User: The target is the centromere-binding protein ParB C-terminal domain-containing protein from Actinomycetes: MTDRHAPHVDDQAVSGPAARTTATGYRSVSYYLPAALHARLKAAWWATRDCPDGAPTLSSLVEGIFLEYVTRAELEHNGGRPFPPAPRGAQGPRSGASEGHRLVAYYLPADLHARLKATWWALRDARTPALSSVVEALFVDAAANLEQRHNHGTPFPPAPDSARGVSRAAAVRQGEWMRREWENRRGESSAQG

The starting design is a 63-residue minibinder: MSEPERLEEALAELEFEAFEQYDEDDPRFEPVLRAMADANEEVTADNIQRVRDAIEAYERLLR

Backbone model:
């Protein structure tokens, strides 16, 4: 009766001392996406960011999209357990030359990205030859949902050029941690260790 | 600190500084994003140097 939430290791990622930069928090992850799709999702996020059910940052919106998908896929196809990790380097075709695609970055929890990649790898087929194919489909659905709920089913106006797509909350947390670590190193990683 | 840990910290700092200074949606920034993606896939001194080189090239475009 004891072992109810035991080996759920998602919080174990913060195992090491704060001096480790590996994986316990957020990292930059990138996908090749149609530029228009990214702009559409960013416009939807921007327009809804202050709604009571809105996401405070674009990356937090993306985090929620990925978490919902990964959790559902794990439940439906792997008994509610994470899939085995994808092989290192697995990501499918990197289509930098595809018309209209560009590389887009978000800050996401490292373990969520790993779970998404593992899920894509385990379930991939001809429609999802790359991890970004899954991301594309998820973003189309998410943008359409926001447009339906908040804009009568029509696209939002473009976000302003000053809107930053990278998660401010994740970037700030990671930046403050990294800045503190760098200051400690320059000032002699000192007695704190 | 181990060499792998040092390299990961260097990469994270480059990313943080770049995203604080530059618009990641600028089409001219894409080579930087590509270099970062490669470095996050395999964190090596060579890949990190490619990130530095890409950032420097981008900075020259802005001037």
């Amino acid at each position: 009766m004891t072992d109810r939430h035991a080996p759920h290791v998602d919080d174990q990622a913060v195992s090491g001392p704060a001096a480790r930069t590996t994986a316990t928090g957020y990292r930059s992850v990138s996908y090749y996406l149609p530029a228009a799709l990214h702009a559409r999702l960013k416009a939807a996020w921007w327009a809804t960011r202050d709604c009571p059910d809105g996401a405070p940052t674009l990356s937090s919106l993306v985090e929620g999209i990925f978490l919902e998908y990964v959790t559902r896929a794990e439940l439906e196809h792997n008994g509610g357990r994470p899939f085995p990790p994808a092989p290192r380097g697995a990501q499918g075709p990197r289509s930098g030359a595809s018309e209209g695609h560009r590389l887009v970055a978000y800050y996401l929890p490292a373990d969520l990205h790993a779970r998404l990649k593992a899920t894509w790898w385990a379930l991939r087929d001809a429609r999802t030859p790359a991890l970004s194919s899954v991301v594309e489909a998820l973003f189309v659905d998410a943008a359409a949902n926001l447009e339906q709920r908040h804009n009568h089913g029509t696209p939002f106006p473009p976000a302003p050029d000053s809107a930053r797509g990278v998660s401010r909350a994740a970037a700030v947390r990671q930046g403050e941690w990294m800045r503190r670590e760098w200051e400690n190193r320059r000032g002699e990683s000192s007695a704190q260790g | 600190m181990s060499e792998p840990e040092r390299l990961e910290e260097a990469l994270a700092e480059l990313e943080f500084e770049a995203f604080e200074q530059y618009d990641e949606d600028d089409p001219r920034f894409e080579p930087v994003l590509r270099a970062m993606a490669d470095a996050n896939e395999e964190v090596t001194a060579d890949n990190i140097q490619r990130v530095r080189d890409a950032i420097e090239a981008y900075e020259r475009l802005l001037r």

Where is the site?

Model: It spans target strands carrying R27, S28, L103, A105 and Y107, a loop around V166, and helical stretches including H38, K42 and A171 to W182. All structures and binding effects here are computed predictions, not experimental findings. Each step is compared with the reference, the best design so far.

User: Should I expect E15I+E30V to leave binding intact, or change it?

Model: Change it, for the worse, the prediction says. Glutamates in binder helices 1 and 2 become hydrophobic, but neither design has a reliable placement on the target, so contacts cannot explain the drop. The start remains the reference.

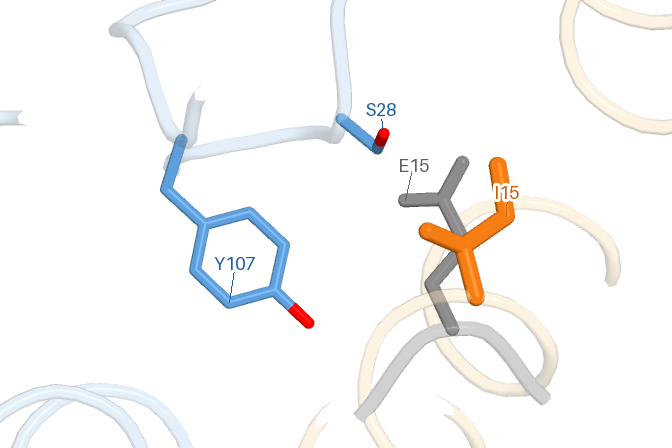
E15I near target S28 and Y107, with the old side chain gray, the new one orange and target residues blue. These views use one predicted model apiece and draw its polar contacts as dashes; the text counts only contacts that most of the models share.

User: How does M1Q look for binding?

Model: Unremarkable, with predicted binding about unchanged. The polar glutamine at the binder's N-terminus finds no lasting partner and is not kept.

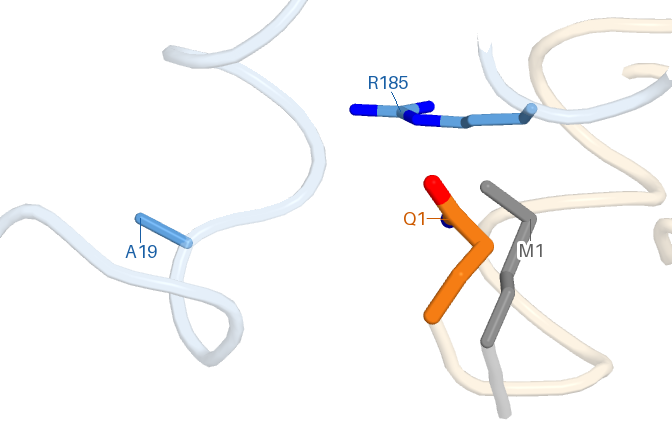
M1Q with target A19 and R185.

User: Weaker or stronger: the binder with Q21R+E24P?

Model: Neither, as modelled. Binder R21, in helix 1, only grazes target R164, and the loop proline makes no consistent contact. The reference stays.

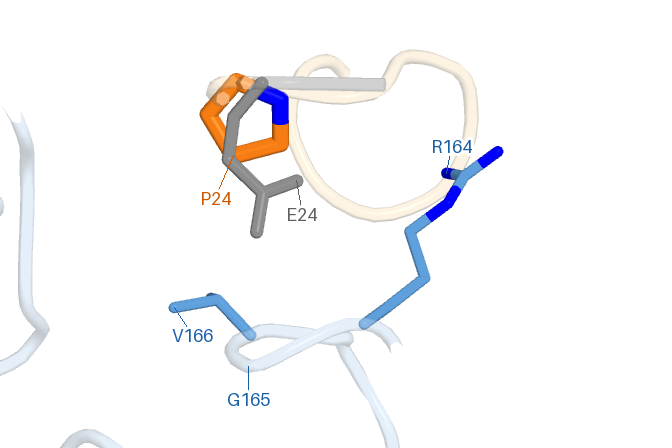
E24P with target R164, G165 and V166.

User: Does the R34L variant enhance binding?

Model: Yes, it enhances predicted binding and becomes the reference. Where the start has no dependable placement, this helix 2 leucine rests against target R94 and L103. A nonpolar side chain plausibly suits L103, and avoids putting a positive charge beside R94.

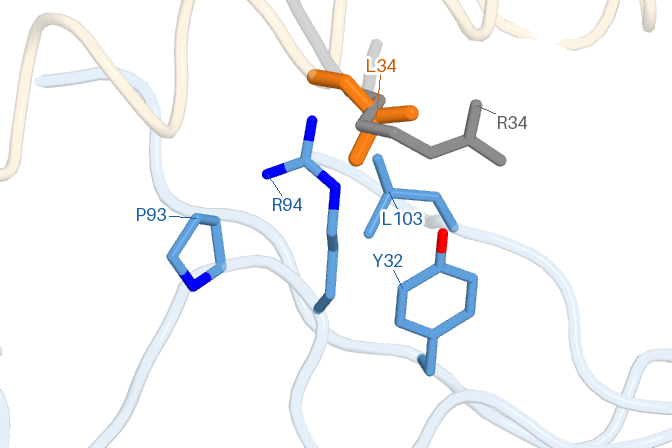
R34L with target Y32, P93, R94 and L103.

User: Is E24D+E41Q bad news for binding?

Model: Yes, it's predicted to be bad news, so both are dropped. In the reference, the binder's loop residue E24 hydrogen-bonds to the backbone of target G165 and V166, while E41 in helix 2 forms a salt bridge with target K117. The variant cannot be placed reliably. Aspartate's shorter reach or glutamine's missing charge could be responsible.

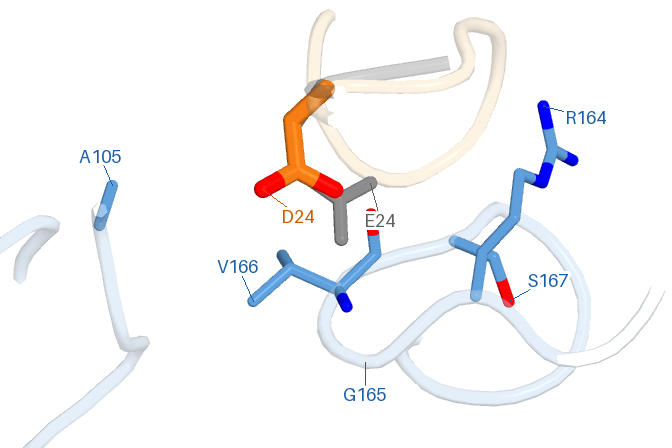
E24D with target A105 and R164 to S167.

User: Does binding get worse or better with E9F+E20D?

Model: Better, by the prediction, and both helix 1 substitutions carry forward. Binder E9 only brushes target T24, whereas F9 lies against target W177, M178 and E181, a helical surface offering an aromatic ring nonpolar partners. Binder position 20 trades marginal contact with target R168 and A171 for a backbone hydrogen bond to R164.

The binder also shifts: its M1, A12 and E13 meet target R185, W177 and M178 respectively, while its E15 and E24 lose hydrogen bonds. The ring is a tempting explanation, but the two substitutions are not separated.

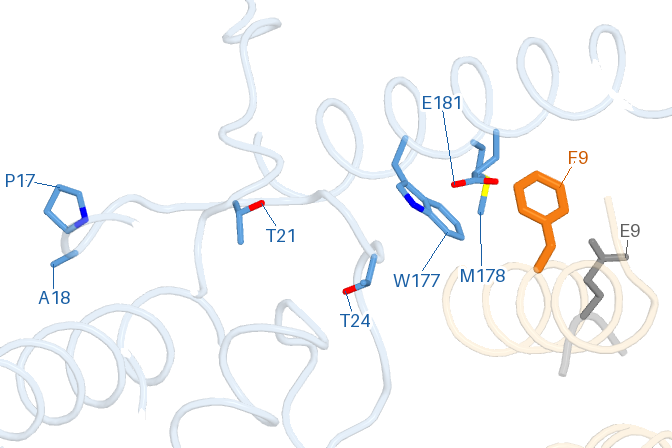
E9F with target T24, W177, M178 and E181.

User: Should I expect M1R to leave binding intact, or change it?

Model: Expect a change for the worse, so methionine stays. Binder M1 leans on target R185 and makes a backbone hydrogen bond to target E188. Arginine holds neither, perhaps because R185 repels it. Some hydrogen bonds appear elsewhere, but binder A12, F19 and M36 lose packing contacts.

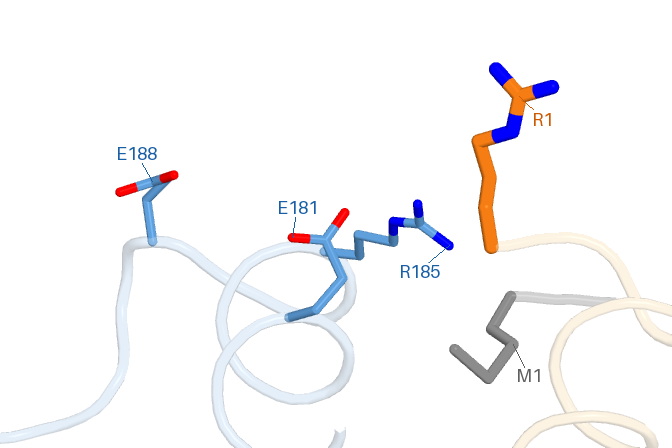
M1R with target E181, R185 and E188.

User: How does F19L look for binding?

Model: Very poor; predicted binding deteriorates sharply, and the reference holds. From helix 1, binder F19 nestles among target S28, A105, Y107 and V166. With leucine, the binder has no well-defined placement. Hydrophobicity alone seems insufficient, and the site probably needs the larger, flat ring.

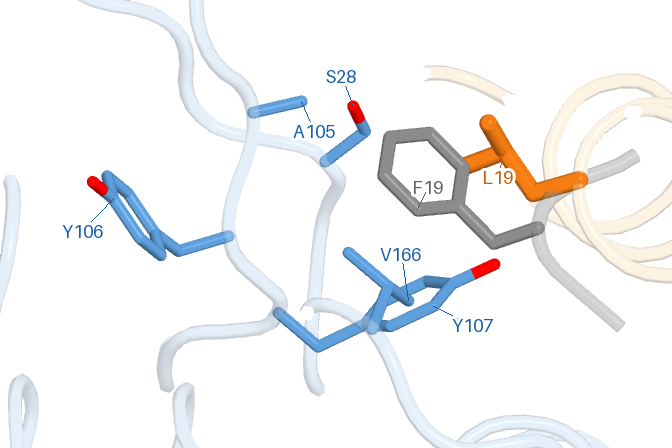
F19L with target S28, A105, Y106, Y107 and V166.

User: Weaker or stronger: the binder with E24P+E42Q?

Model: Stronger, as modelled, making this the reference. The binder's loop residue E24 by now only skims target R102, A105, R164 and G165, and proline just grazes R102. Binder position 42, also in a loop, has no stable contact before or after. Contacts don't explain the gain. Loop stiffening or reduced negative charge might, although E24P brings no gain alongside Q21R in the starting design.

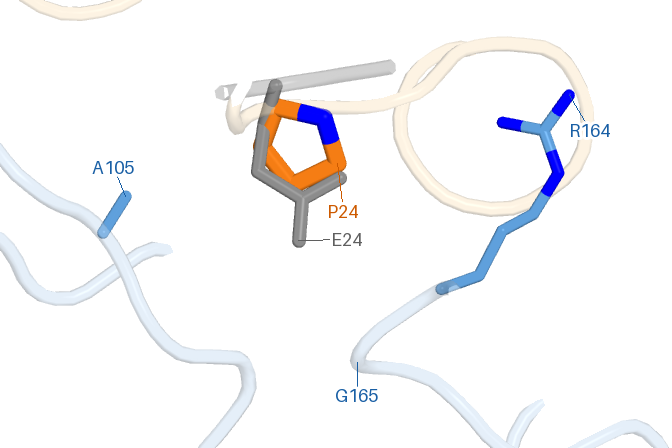
E24P with target A105, R164 and G165.

User: Does the F16E+L34K variant enhance binding?

Model: No, it greatly reduces predicted binding and is discarded. Binder F16, in helix 1, lies against target A171 and Q174, while glutamate meets target Y107 instead. At binder position 34, leucine's packing with target R94 and L103 dwindles to lysine's faint contact with L103. Both substitutions put charge where nonpolar packing seems useful, and their shares of the loss are unknown.

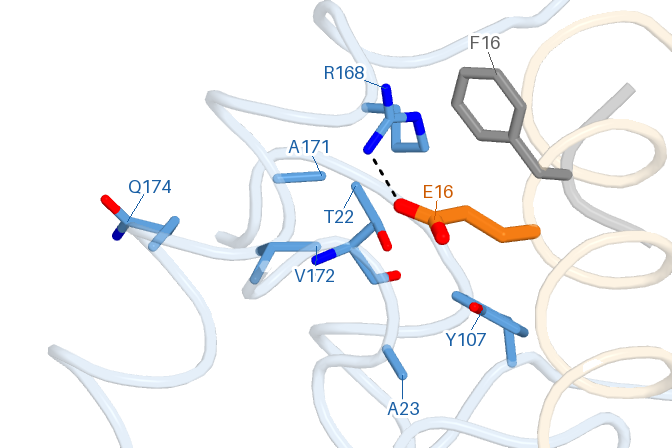
F16E with target Y107, R168, A171 and Q174.

User: Is E5L bad news for binding?

Model: No, it's good news in the prediction, and joins the reference. This helix 1 position gives up a salt bridge with target R185 and instead packs against target E181 and R185. Binder N40 also gains contact with target R27. Leucine may suit the aliphatic stems of those charged side chains, or simply remove repulsion from E181.

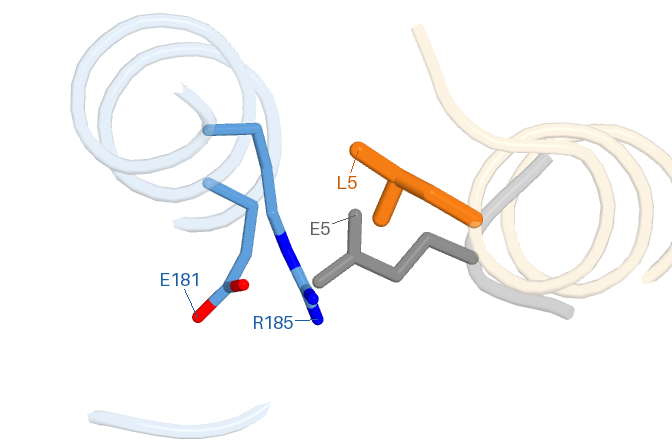
E5L with target E181 and R185, the old binder superimposed on the new placement.

User: Does binding get worse or better with D25Q?

Model: Much worse, by the prediction, so aspartate stays. The binder's loop residue D25 hydrogen-bonds to and rests on target H38, forms a salt bridge with target K42, and makes a backbone hydrogen bond to target R102. Glutamine keeps only the H38 contacts, and binder N40 loses hydrogen bonds to target R27 and S28. A short, negatively charged side chain appears to anchor this loop.

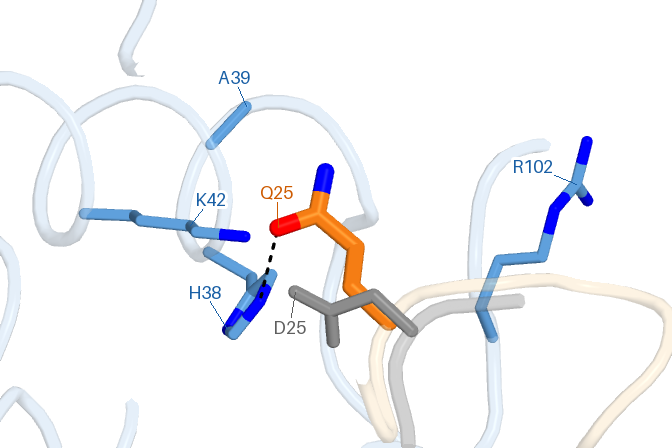
D25Q with target H38, A39, K42 and R102.

User: Should I expect L5E+F9E to leave binding intact, or change it?

Model: Expect a large change for the worse; neither is kept. Binder L5 and F9 together cover target W177, M178, E181 and R185, but neither glutamate holds a contact. The binder shifts, and its M1, E13 and E15 lose packing too. Two acids near target E181 probably make a poor replacement for a hydrophobic helix face.

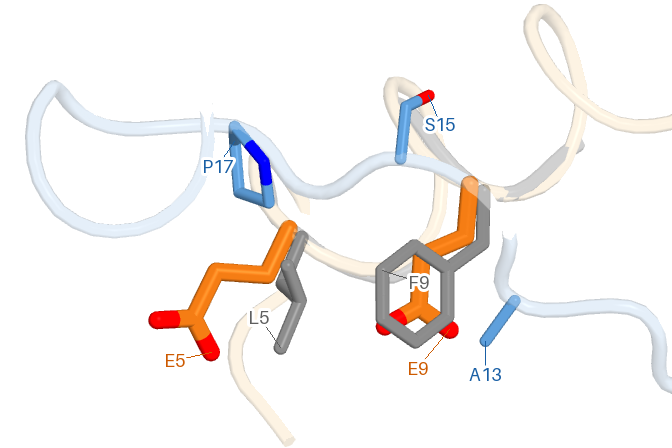
L5E+F9E with target A13, S15 and P17, the old binder superimposed on the new placement.

User: How does L5K look for binding?

Model: Unremarkable, with computed binding about the same, so leucine stays. Lysine gives up the packing against target E181 and R185, and binder M1 and N40 lose packing with target W182 and R27 respectively. Since this costs so little, the benefit of E5L may owe more to removing the acid than to leucine's contacts.

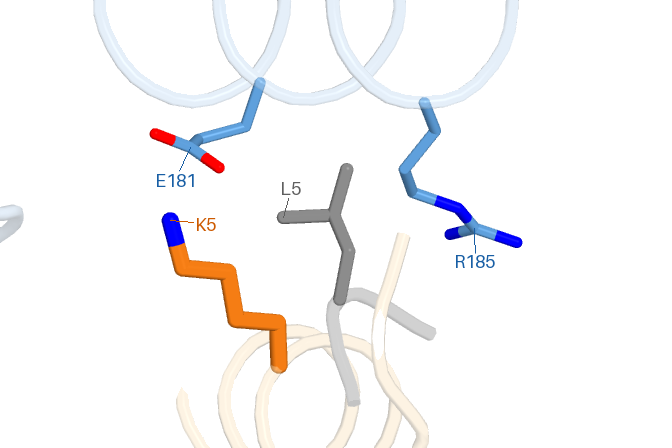
L5K with target E181 and R185.

User: Weaker or stronger: the binder with L5E+F16D?

Model: Far weaker, as modelled, and the reference stands. Binder position 5 again loses target E181 and R185. Binder F16, here against target Y107, V166 and A171, gives way to an aspartate that hydrogen-bonds to target Y107 and the backbone of R168, also resting on R168. The binder moves, and its F9 leaves target W177 and M178. The polar contacts apparently cannot make up for the lost packing, though both substitutions may contribute.

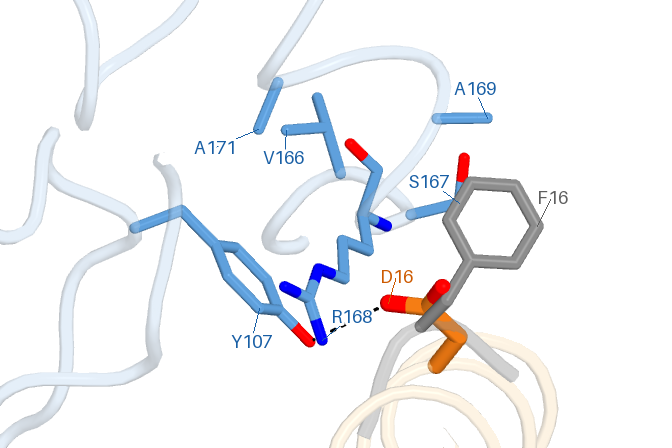
F16D with target Y107, V166, R168 and A171.

User: Which design is best overall?

Model: The one carrying E5L+E9F+E20D+E24P+R34L+E42Q, which has a confidently modelled interface and is predicted to bind far better than the start: MSEPLRLEFALAELEFEAFDQYDPDDPRFEPVLLAMADANEQVTADNIQRVRDAIEAYERLLR

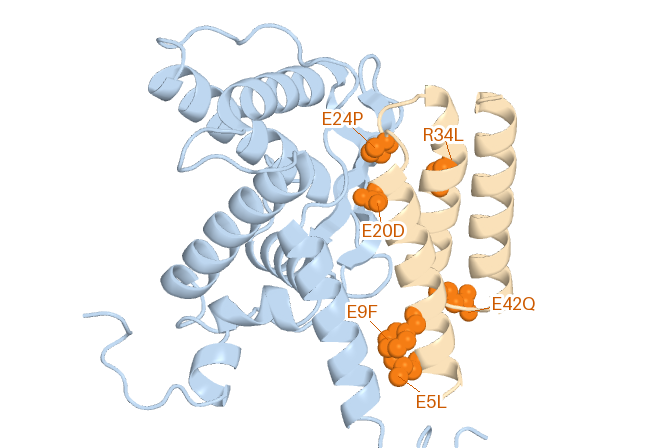
The final complex, with the target pale blue, the binder pale orange and side chains that differ from the start as orange spheres.

User: What does this target want from a binder?

Model: The predictions favor an aromatic face on binder helix 1: F9 against target W177 and M178, F16 against target Y107, V166 and A171, and F19 on the target's strands around S28 and A105. Only F19 is tested alone, and leucine cannot replace it. On helix 2 they favor nonpolar L34, which joins binder L33 against target L103.

They also favor an acidic D25 in the binder's loop, facing target H38 and K42. Binder N40 adds hydrogen bonds to target R27 and S28, though it is never varied. Binder position 5 accepts leucine or lysine.

The predictions argue against glutamate at binder position 5, arginine at 1 or 34, and glutamine at 25. Judging from paired substitutions, acids at 9 and 16 are also best avoided.